# Reading a nanobody interface on a DUF1488 protein

The surface this nanobody covers is a patch of strands and adjoining loops, with a helix at one edge, on a DUF1488 family protein from Paraburkholderia. The sequence shown may be just one domain of that protein. All structures and outcomes here are computed predictions, with no experimental check.

Target sequence: MSSIPLIWAAVPHNSDGVVFQIQLGRGLQRFHVSRRVLEDVFGLERKASDARQLELFYVHEQRILARASAKRSLASSATVSLQATDFGVSNDRERWERPSGIAHGLM

Starting nanobody: QVQLVETGGGLVQAGGSLRLSCAASGNISIIDVMGWFRQAPGKQRELVAAIIDPSHINYADSVKGRFTISRDNTKGSVYLQMNSLKPEDTAVYYCAALSIDSTGSGFAYWGRGTQVTVSS

The two are predicted to dock like this:
Amino acid sequence: MSSIPLIWAAVPHNSDGVVFQIQLGRGLQRFHVSRRVLEDVFGLERKASDARQLELFYVHEQRILARASAKRSLASSATVSLQATDFGVSNDRERWERPSGIAHGLM
Amino acid sequence: QVQLVETGGGLVQAGGSLRLSCAASGNISIIDVMGWFRQAPGKQRELVAAIIDPSHINYADSVKGRFTISRDNTKGSVYLQMNSLKPEDTAVYYCAALSIDSTGSGFAYWGRGTQVTVSS
């Protein structure tokens, strides 16, 4: 399985998550994972530093890039925002009270 | 508002080395990311390397260990040291730049390109 070529990733000046760019087919596509998505999906602590946001992005890079490539925009030059739903978490966000990986009652 | 000019291309034998330079001029303070792309005849343009700073560098897998990107922020310059060149490295090499706060999905500024030809 080929890796998705990450071109760059950085925290924007407003400190709202990570903006990154990947090569998809014949073009480049820019994506944004907000601070809120990093918190809700990937367990980022509240008020985390820019360095911490970038660290967490790289820890989860394979998953984030796979979901980004699945959401690509064919006709748009705009940045694509990844949402919690892109990671299968929209309903779980409403019930998410503990950061542990154990969901009692599951199964 | 930003102009990019590449130099250093040419003809070289396989196994040889070249150093590409890119000078940025104009409003260079808005540039956050610089990089090198290449396009061989009949192929799509592909990333070679991109740099924000020495701690944030990415290379295409095909060039890792052979190519080194570096940047001089005081001059607005980016460089590509290409060692152990192979015929498949033959392409037009483009310098590119962008601001991370821009709304576009591509690199905003591109040079004209410089030809690199690697003979076997």

Residues are numbered sequentially along each chain, without an antibody numbering scheme. Each round makes one mutation in the working design, the best so far, and is judged against it.

## Round 1: N58F

Q: What happens when Asn58, in the binder's CDR2, becomes phenylalanine?

A: The calculation strongly favors N58F, which enters the working design. Asn58 lies against target Ile7 and hydrogen bonds to its backbone. Phe58 gives up that bond but rests on both Pro5 and Ile7, a nonpolar patch that plausibly suits an aromatic ring.

Other contacts shift too, so the gain may not all be local. Binder Ile52 now meets target Trp8, Asp101 bonds to the backbone of target His13, and Thr103 bonds to target Thr79. Meanwhile, binder Leu47 loses its bond to Gln23, Ala50 leaves Ile7, and Ser105 loses a bond to the Ser77 backbone.

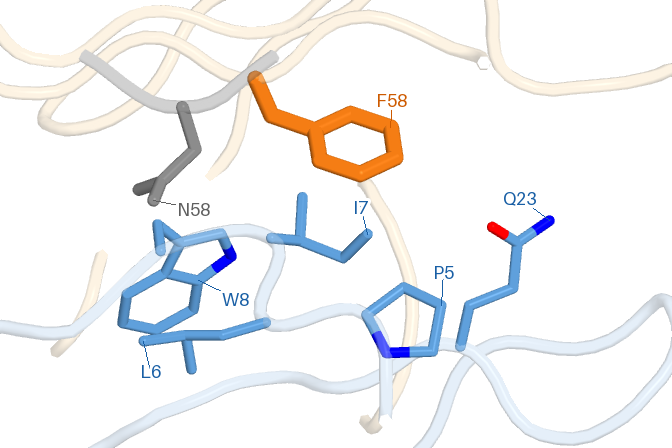
N58F near target Pro5, Ile7 and Trp8, with the old side chain in gray, the new one in orange and target residues in blue. The close-ups each come from a single predicted structure, whose polar contacts are dashed; the discussion ignores those that don't recur across predictions.

## Round 2: S102R

Q: How does arginine fare in place of Ser102, in the binder's CDR3?

A: S102R is strongly disfavored and is dropped. Ser102 hydrogen bonds to target Arg30 through both its backbone and its hydroxyl. With arginine, the calculation finds no reliable placement for the binder, so the new contacts are unknown. A long, positive side chain beside Arg30 may bring both crowding and repulsion.

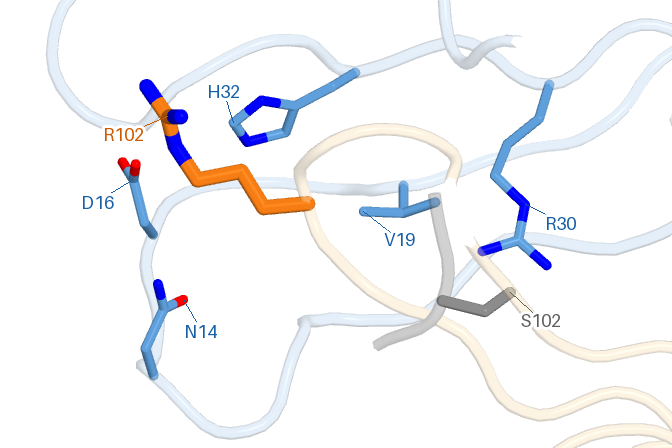
S102R laid onto the earlier design's pose, near target Asp16, Val19, Arg30 and His32.

## Round 3: L98D

Q: What does aspartate do at binder position 98, in CDR3?

A: The calculation disfavors L98D, so leucine stays. Leu98 sits against target Trp8, whereas Asp98 forms a salt bridge with target Arg30. The charge pair looks attractive, but it probably fails to repay the lost hydrophobic contact and the cost of taking a carboxylate out of water.

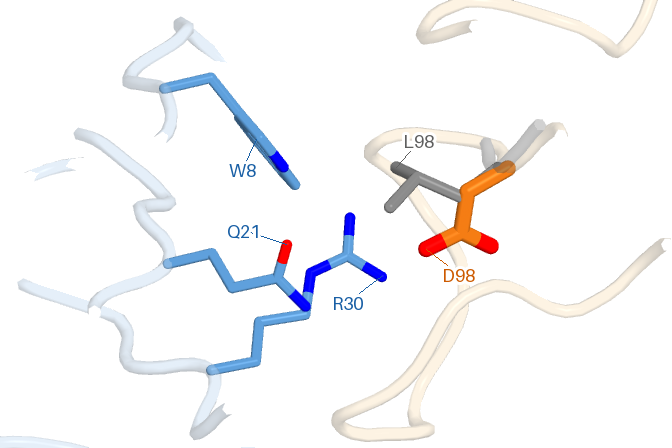
L98D with target Trp8, Gln21 and Arg30.

## Round 4: I52L

Q: Does it matter whether binder position 52, in CDR2, holds isoleucine or leucine?

A: I52L is favored, and the working design now carries it alongside N58F. Ile52 leans on target Trp8, while Leu52 only grazes Trp8, Ala9 and Ala10. These contacts do not explain the improvement. Moving the side chain's branch away from the backbone might ease the loop's fit, but that is conjecture.

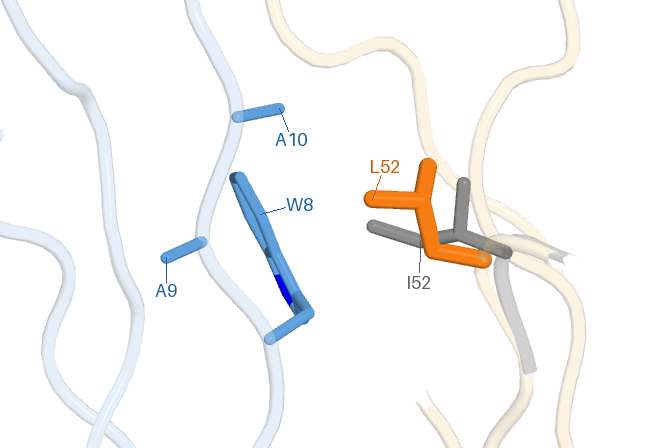
I52L beside target Trp8, Ala9 and Ala10.

## Round 5: S102R

Q: With Leu52 in place, what does S102R do to the binder?

A: It is again heavily disfavored, and serine is kept. This time Arg102 holds the backbone bond to target Arg30, though the side-chain bond is gone. Nearby, binder Thr103 loses its bonds to target Thr79, and Ser105 comes off target Ala78. The larger residue seems to unsettle the neighboring stretch of CDR3.

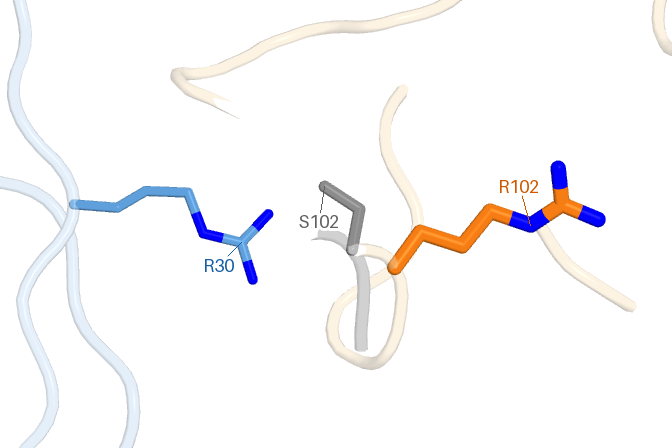
S102R next to target Arg30.

## Round 6: T103L

Q: What follows from swapping the binder's CDR3 residue Thr103 for leucine?

A: The calculation is essentially indifferent to T103L, and the working design keeps threonine. Both residues hydrogen bond to target Thr79 through their own backbone. That likely explains the tolerance, since these bonds do not use the side chain being replaced.

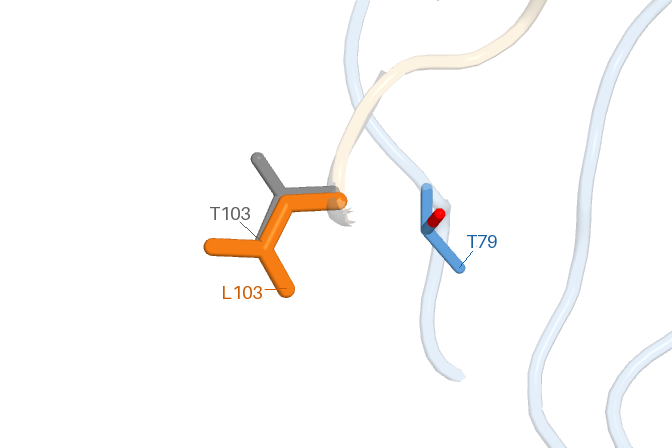
T103L alongside target Thr79.

## Round 7: F58L

Q: How does leucine compare with phenylalanine at binder position 58?

A: F58L is disfavored by a wide margin, and Phe58 remains. The ring covers target Pro5 and Ile7, whereas the leucine variant has no dependable pose. Since asparagine also does worse here, the patch appears to reward a broad, flat ring, with hydrophobicity alone falling short.

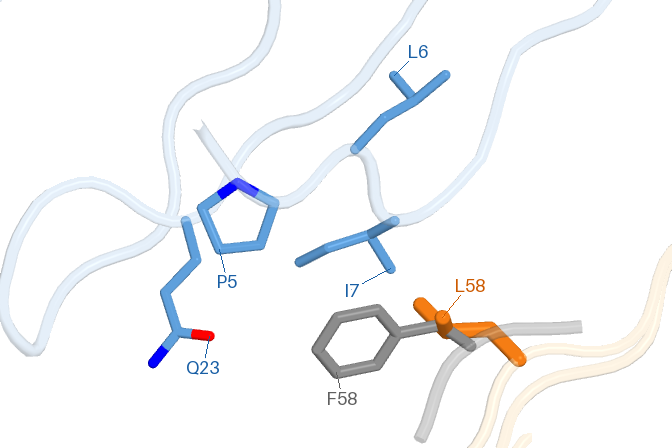
F58L near target Pro5, Leu6, Ile7 and Gln23.

## Round 8: S105Y

Q: What is the effect of tyrosine at the binder's Ser105, in CDR3?

A: The calculation strongly disfavors S105Y, so it is set aside. Ser105 hydrogen bonds to target Gln21 and Gln29 and to the backbones of Leu28, Arg30 and Ser77, while nestling against Ser77 and Ala78. Tyr105 retains only its backbone bond to Gln21 and some contact with Ser77. Its ring is probably too large for a niche where a small hydroxyl can reach the target's main chain.

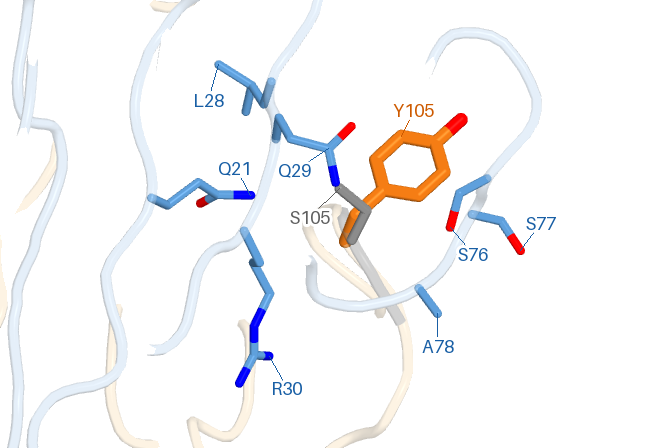
S105Y among target Gln21, Leu28, Gln29, Arg30, Ser77 and Ala78.

## Round 9: D101T

Q: How does the binder respond when Asp101, in CDR3, becomes threonine?

A: D101T is sharply disfavored and goes no further. Asp101 rests against target His13 and hydrogen bonds to both its side chain and its backbone. The threonine variant cannot be placed with confidence. A neutral, branched residue presumably cannot reproduce the carboxylate's hold on this loop.

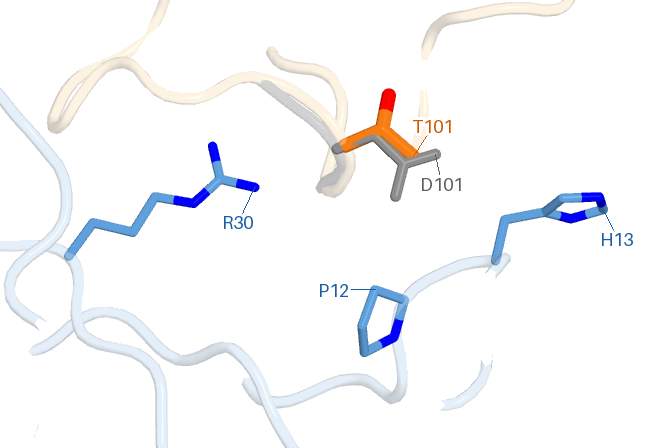
D101T with target Pro12, His13 and Arg30.

## Round 10: I100R

Q: What comes of putting arginine at the binder's Ile100, also in CDR3?

A: The calculation strongly disfavors I100R, leaving the working design unchanged. Ile100 fits against target Trp8, Ala10 and His13, and its backbone bonds to Arg30. No trustworthy pose emerges with arginine. Its length and charge may be a poor match for a compact, largely nonpolar site close to Arg30.

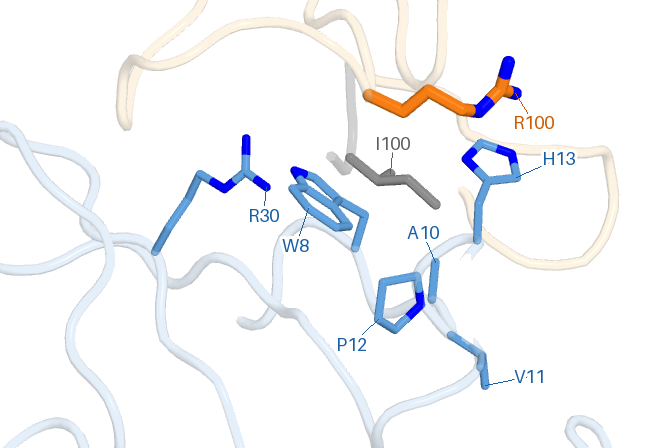
I100R laid onto the earlier design's pose, near target Trp8, Ala10, His13 and Arg30.

## Round 11: I100Y

Q: And what about tyrosine at binder position 100?

A: I100Y is also strongly disfavored, so isoleucine stays. Here too, the fit against target Trp8, Ala10 and His13 gives way to an uncertain pose. Tyrosine is uncharged, so charge cannot account for both results. Size and shape offer a more likely common explanation.

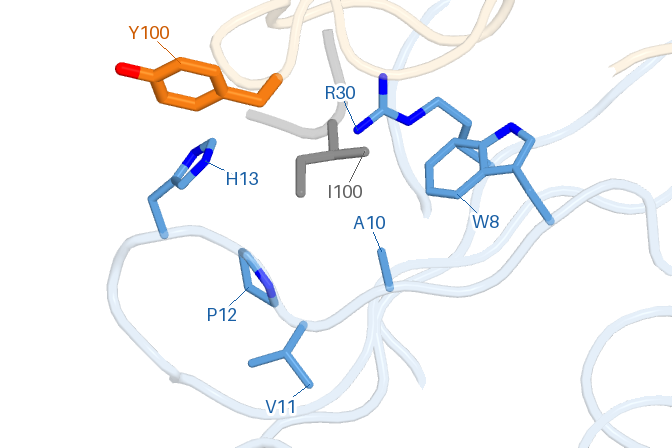
I100Y laid onto the earlier design's pose, near target Trp8, Ala10, His13 and Arg30.

## Round 12: S102K

Q: How does lysine behave at the binder's Ser102?

A: S102K is disfavored by a large margin and is not kept. Where serine bonds to target Arg30, Lys102 makes no lasting contact with the target. Like arginine, it is long and positive and lacks the hydroxyl, and any of these differences could contribute.

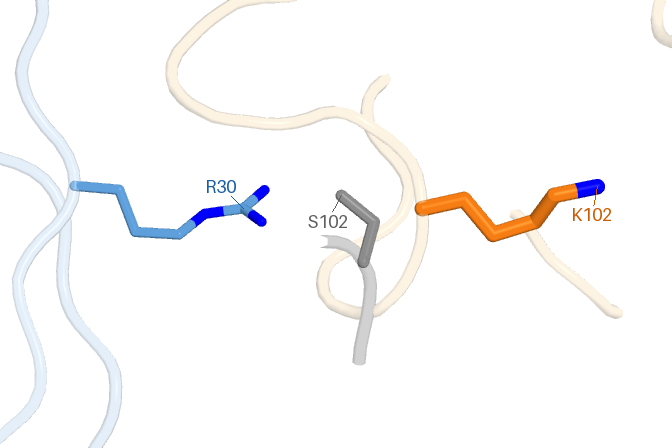
S102K beside target Arg30.

## Round 13: S102A

Q: What happens when the binder's Ser102 is trimmed to alanine?

A: The calculation disfavors S102A, though less severely than the positive residues, and serine remains. Ala102 preserves the backbone bond to target Arg30 but cannot make the side-chain bond, and binder Ser105 loses touch with target Ala78. This suggests that the hydroxyl itself matters, with bulk or positive charge adding a further penalty.

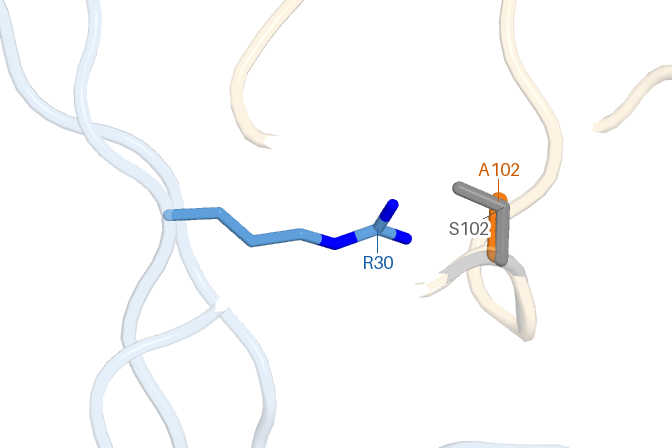
S102A next to target Arg30.

## Round 14: H56R

Q: What does arginine do in place of His56, in the binder's CDR2?

A: H56R is favored by the calculation and joins N58F and I52L in the working design. His56 lies against target Tyr58, on the helix. Arg56 instead hydrogen bonds to the backbone of target Ala9. Its reach and hydrogen-bond donors probably let it anchor CDR2 to the strand that also carries Ile7 and Trp8.

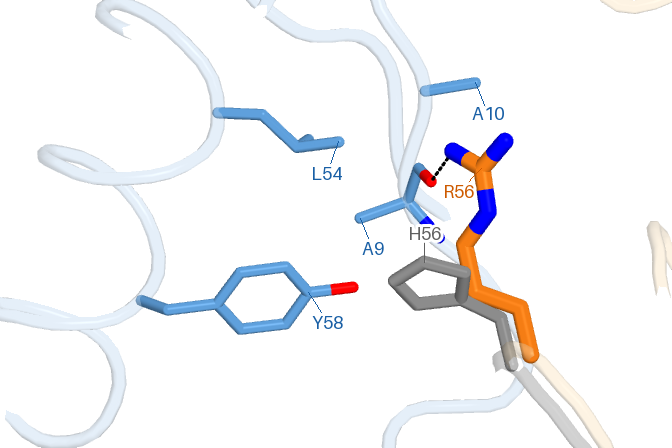
H56R with target Ala9, Ala10, Leu54 and Tyr58.

## Round 15: S102R

Q: How does S102R fare in the binder that now carries Arg56?

A: Once more it is strongly disfavored, and Ser102 is retained. The serine's bonds to target Arg30 disappear, and Arg102 finds no stable partner on the target. The same outcome in different backgrounds points to a local mismatch that the CDR2 mutations do not relieve.

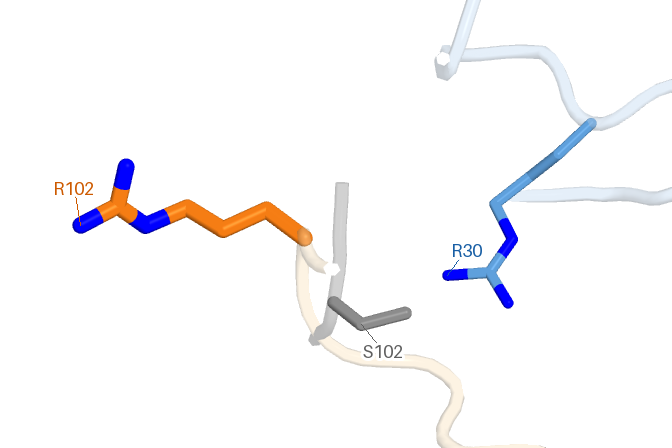
S102R in the Arg56 background, beside target Arg30.

## Round 16: S105F

Q: What results from phenylalanine at the binder's Ser105?

A: The calculation disfavors S105F, and serine stays. In this working design, Ser105 has its earlier contacts, and also bonds to the backbone of target Ser76 and rests against Gln29. Phe105 is left with just a bond from its backbone to Arg30. Binder Ile100 gains contact with target Pro12, but Thr103 loses its backbone pairing with target Thr79. As with tyrosine, a ring seems unable to replace the small, polar serine.

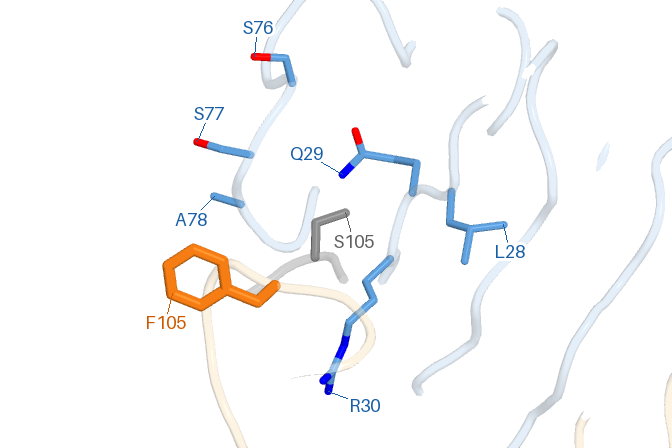
S105F among target Leu28, Gln29, Arg30, Ser76, Ser77 and Ala78.

## What this target wants from a binder

The best design carries N58F, I52L and H56R. The calculation favors it strongly over the start, and its interface is predicted with confidence.

Final nanobody: QVQLVETGGGLVQAGGSLRLSCAASGNISIIDVMGWFRQAPGKQRELVAAILDPSRIFYADSVKGRFTISRDNTKGSVYLQMNSLKPEDTAVYYCAALSIDSTGSGFAYWGRGTQVTVSS

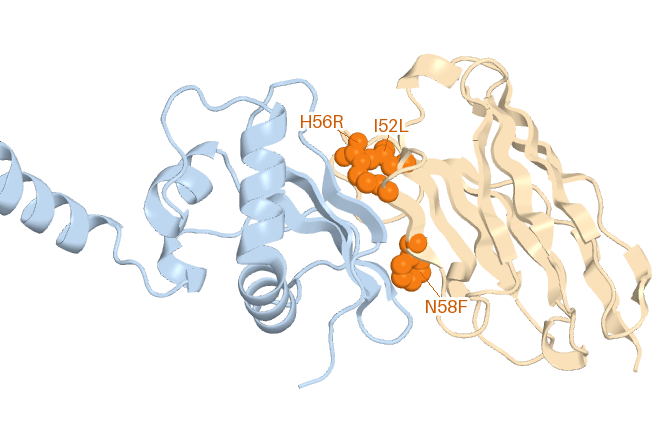
The final complex, with the target in pale blue, the binder in pale orange and the side chains that differ from the start as orange spheres.

In CDR2, the predictions favor an aromatic ring at position 58 over target Pro5 and Ile7, and an arginine at 56 that reaches the Ala9 backbone. They also prefer leucine at 52, for reasons the contacts leave unclear.

In CDR3, they favor keeping aliphatic Leu98 and Ile100 against target Trp8, the carboxylate of Asp101 at His13, and small hydroxyl side chains at 102 and 105. Ser102 engages target Arg30, while Ser105 ties the Leu28–Arg30 strand to the Ser76–Ala78 loop. Position 103 binds through its backbone and accepts leucine as well as threonine. Binder Val33, Phe37, Gln44, Leu47 and Phe107 add packing but are untested.

The predictions argue against trading packing at 98 for a salt bridge, enlarging 100, putting threonine at 101, removing the hydroxyl or adding positive charge at 102, placing rings at 105, and giving up the ring at 58.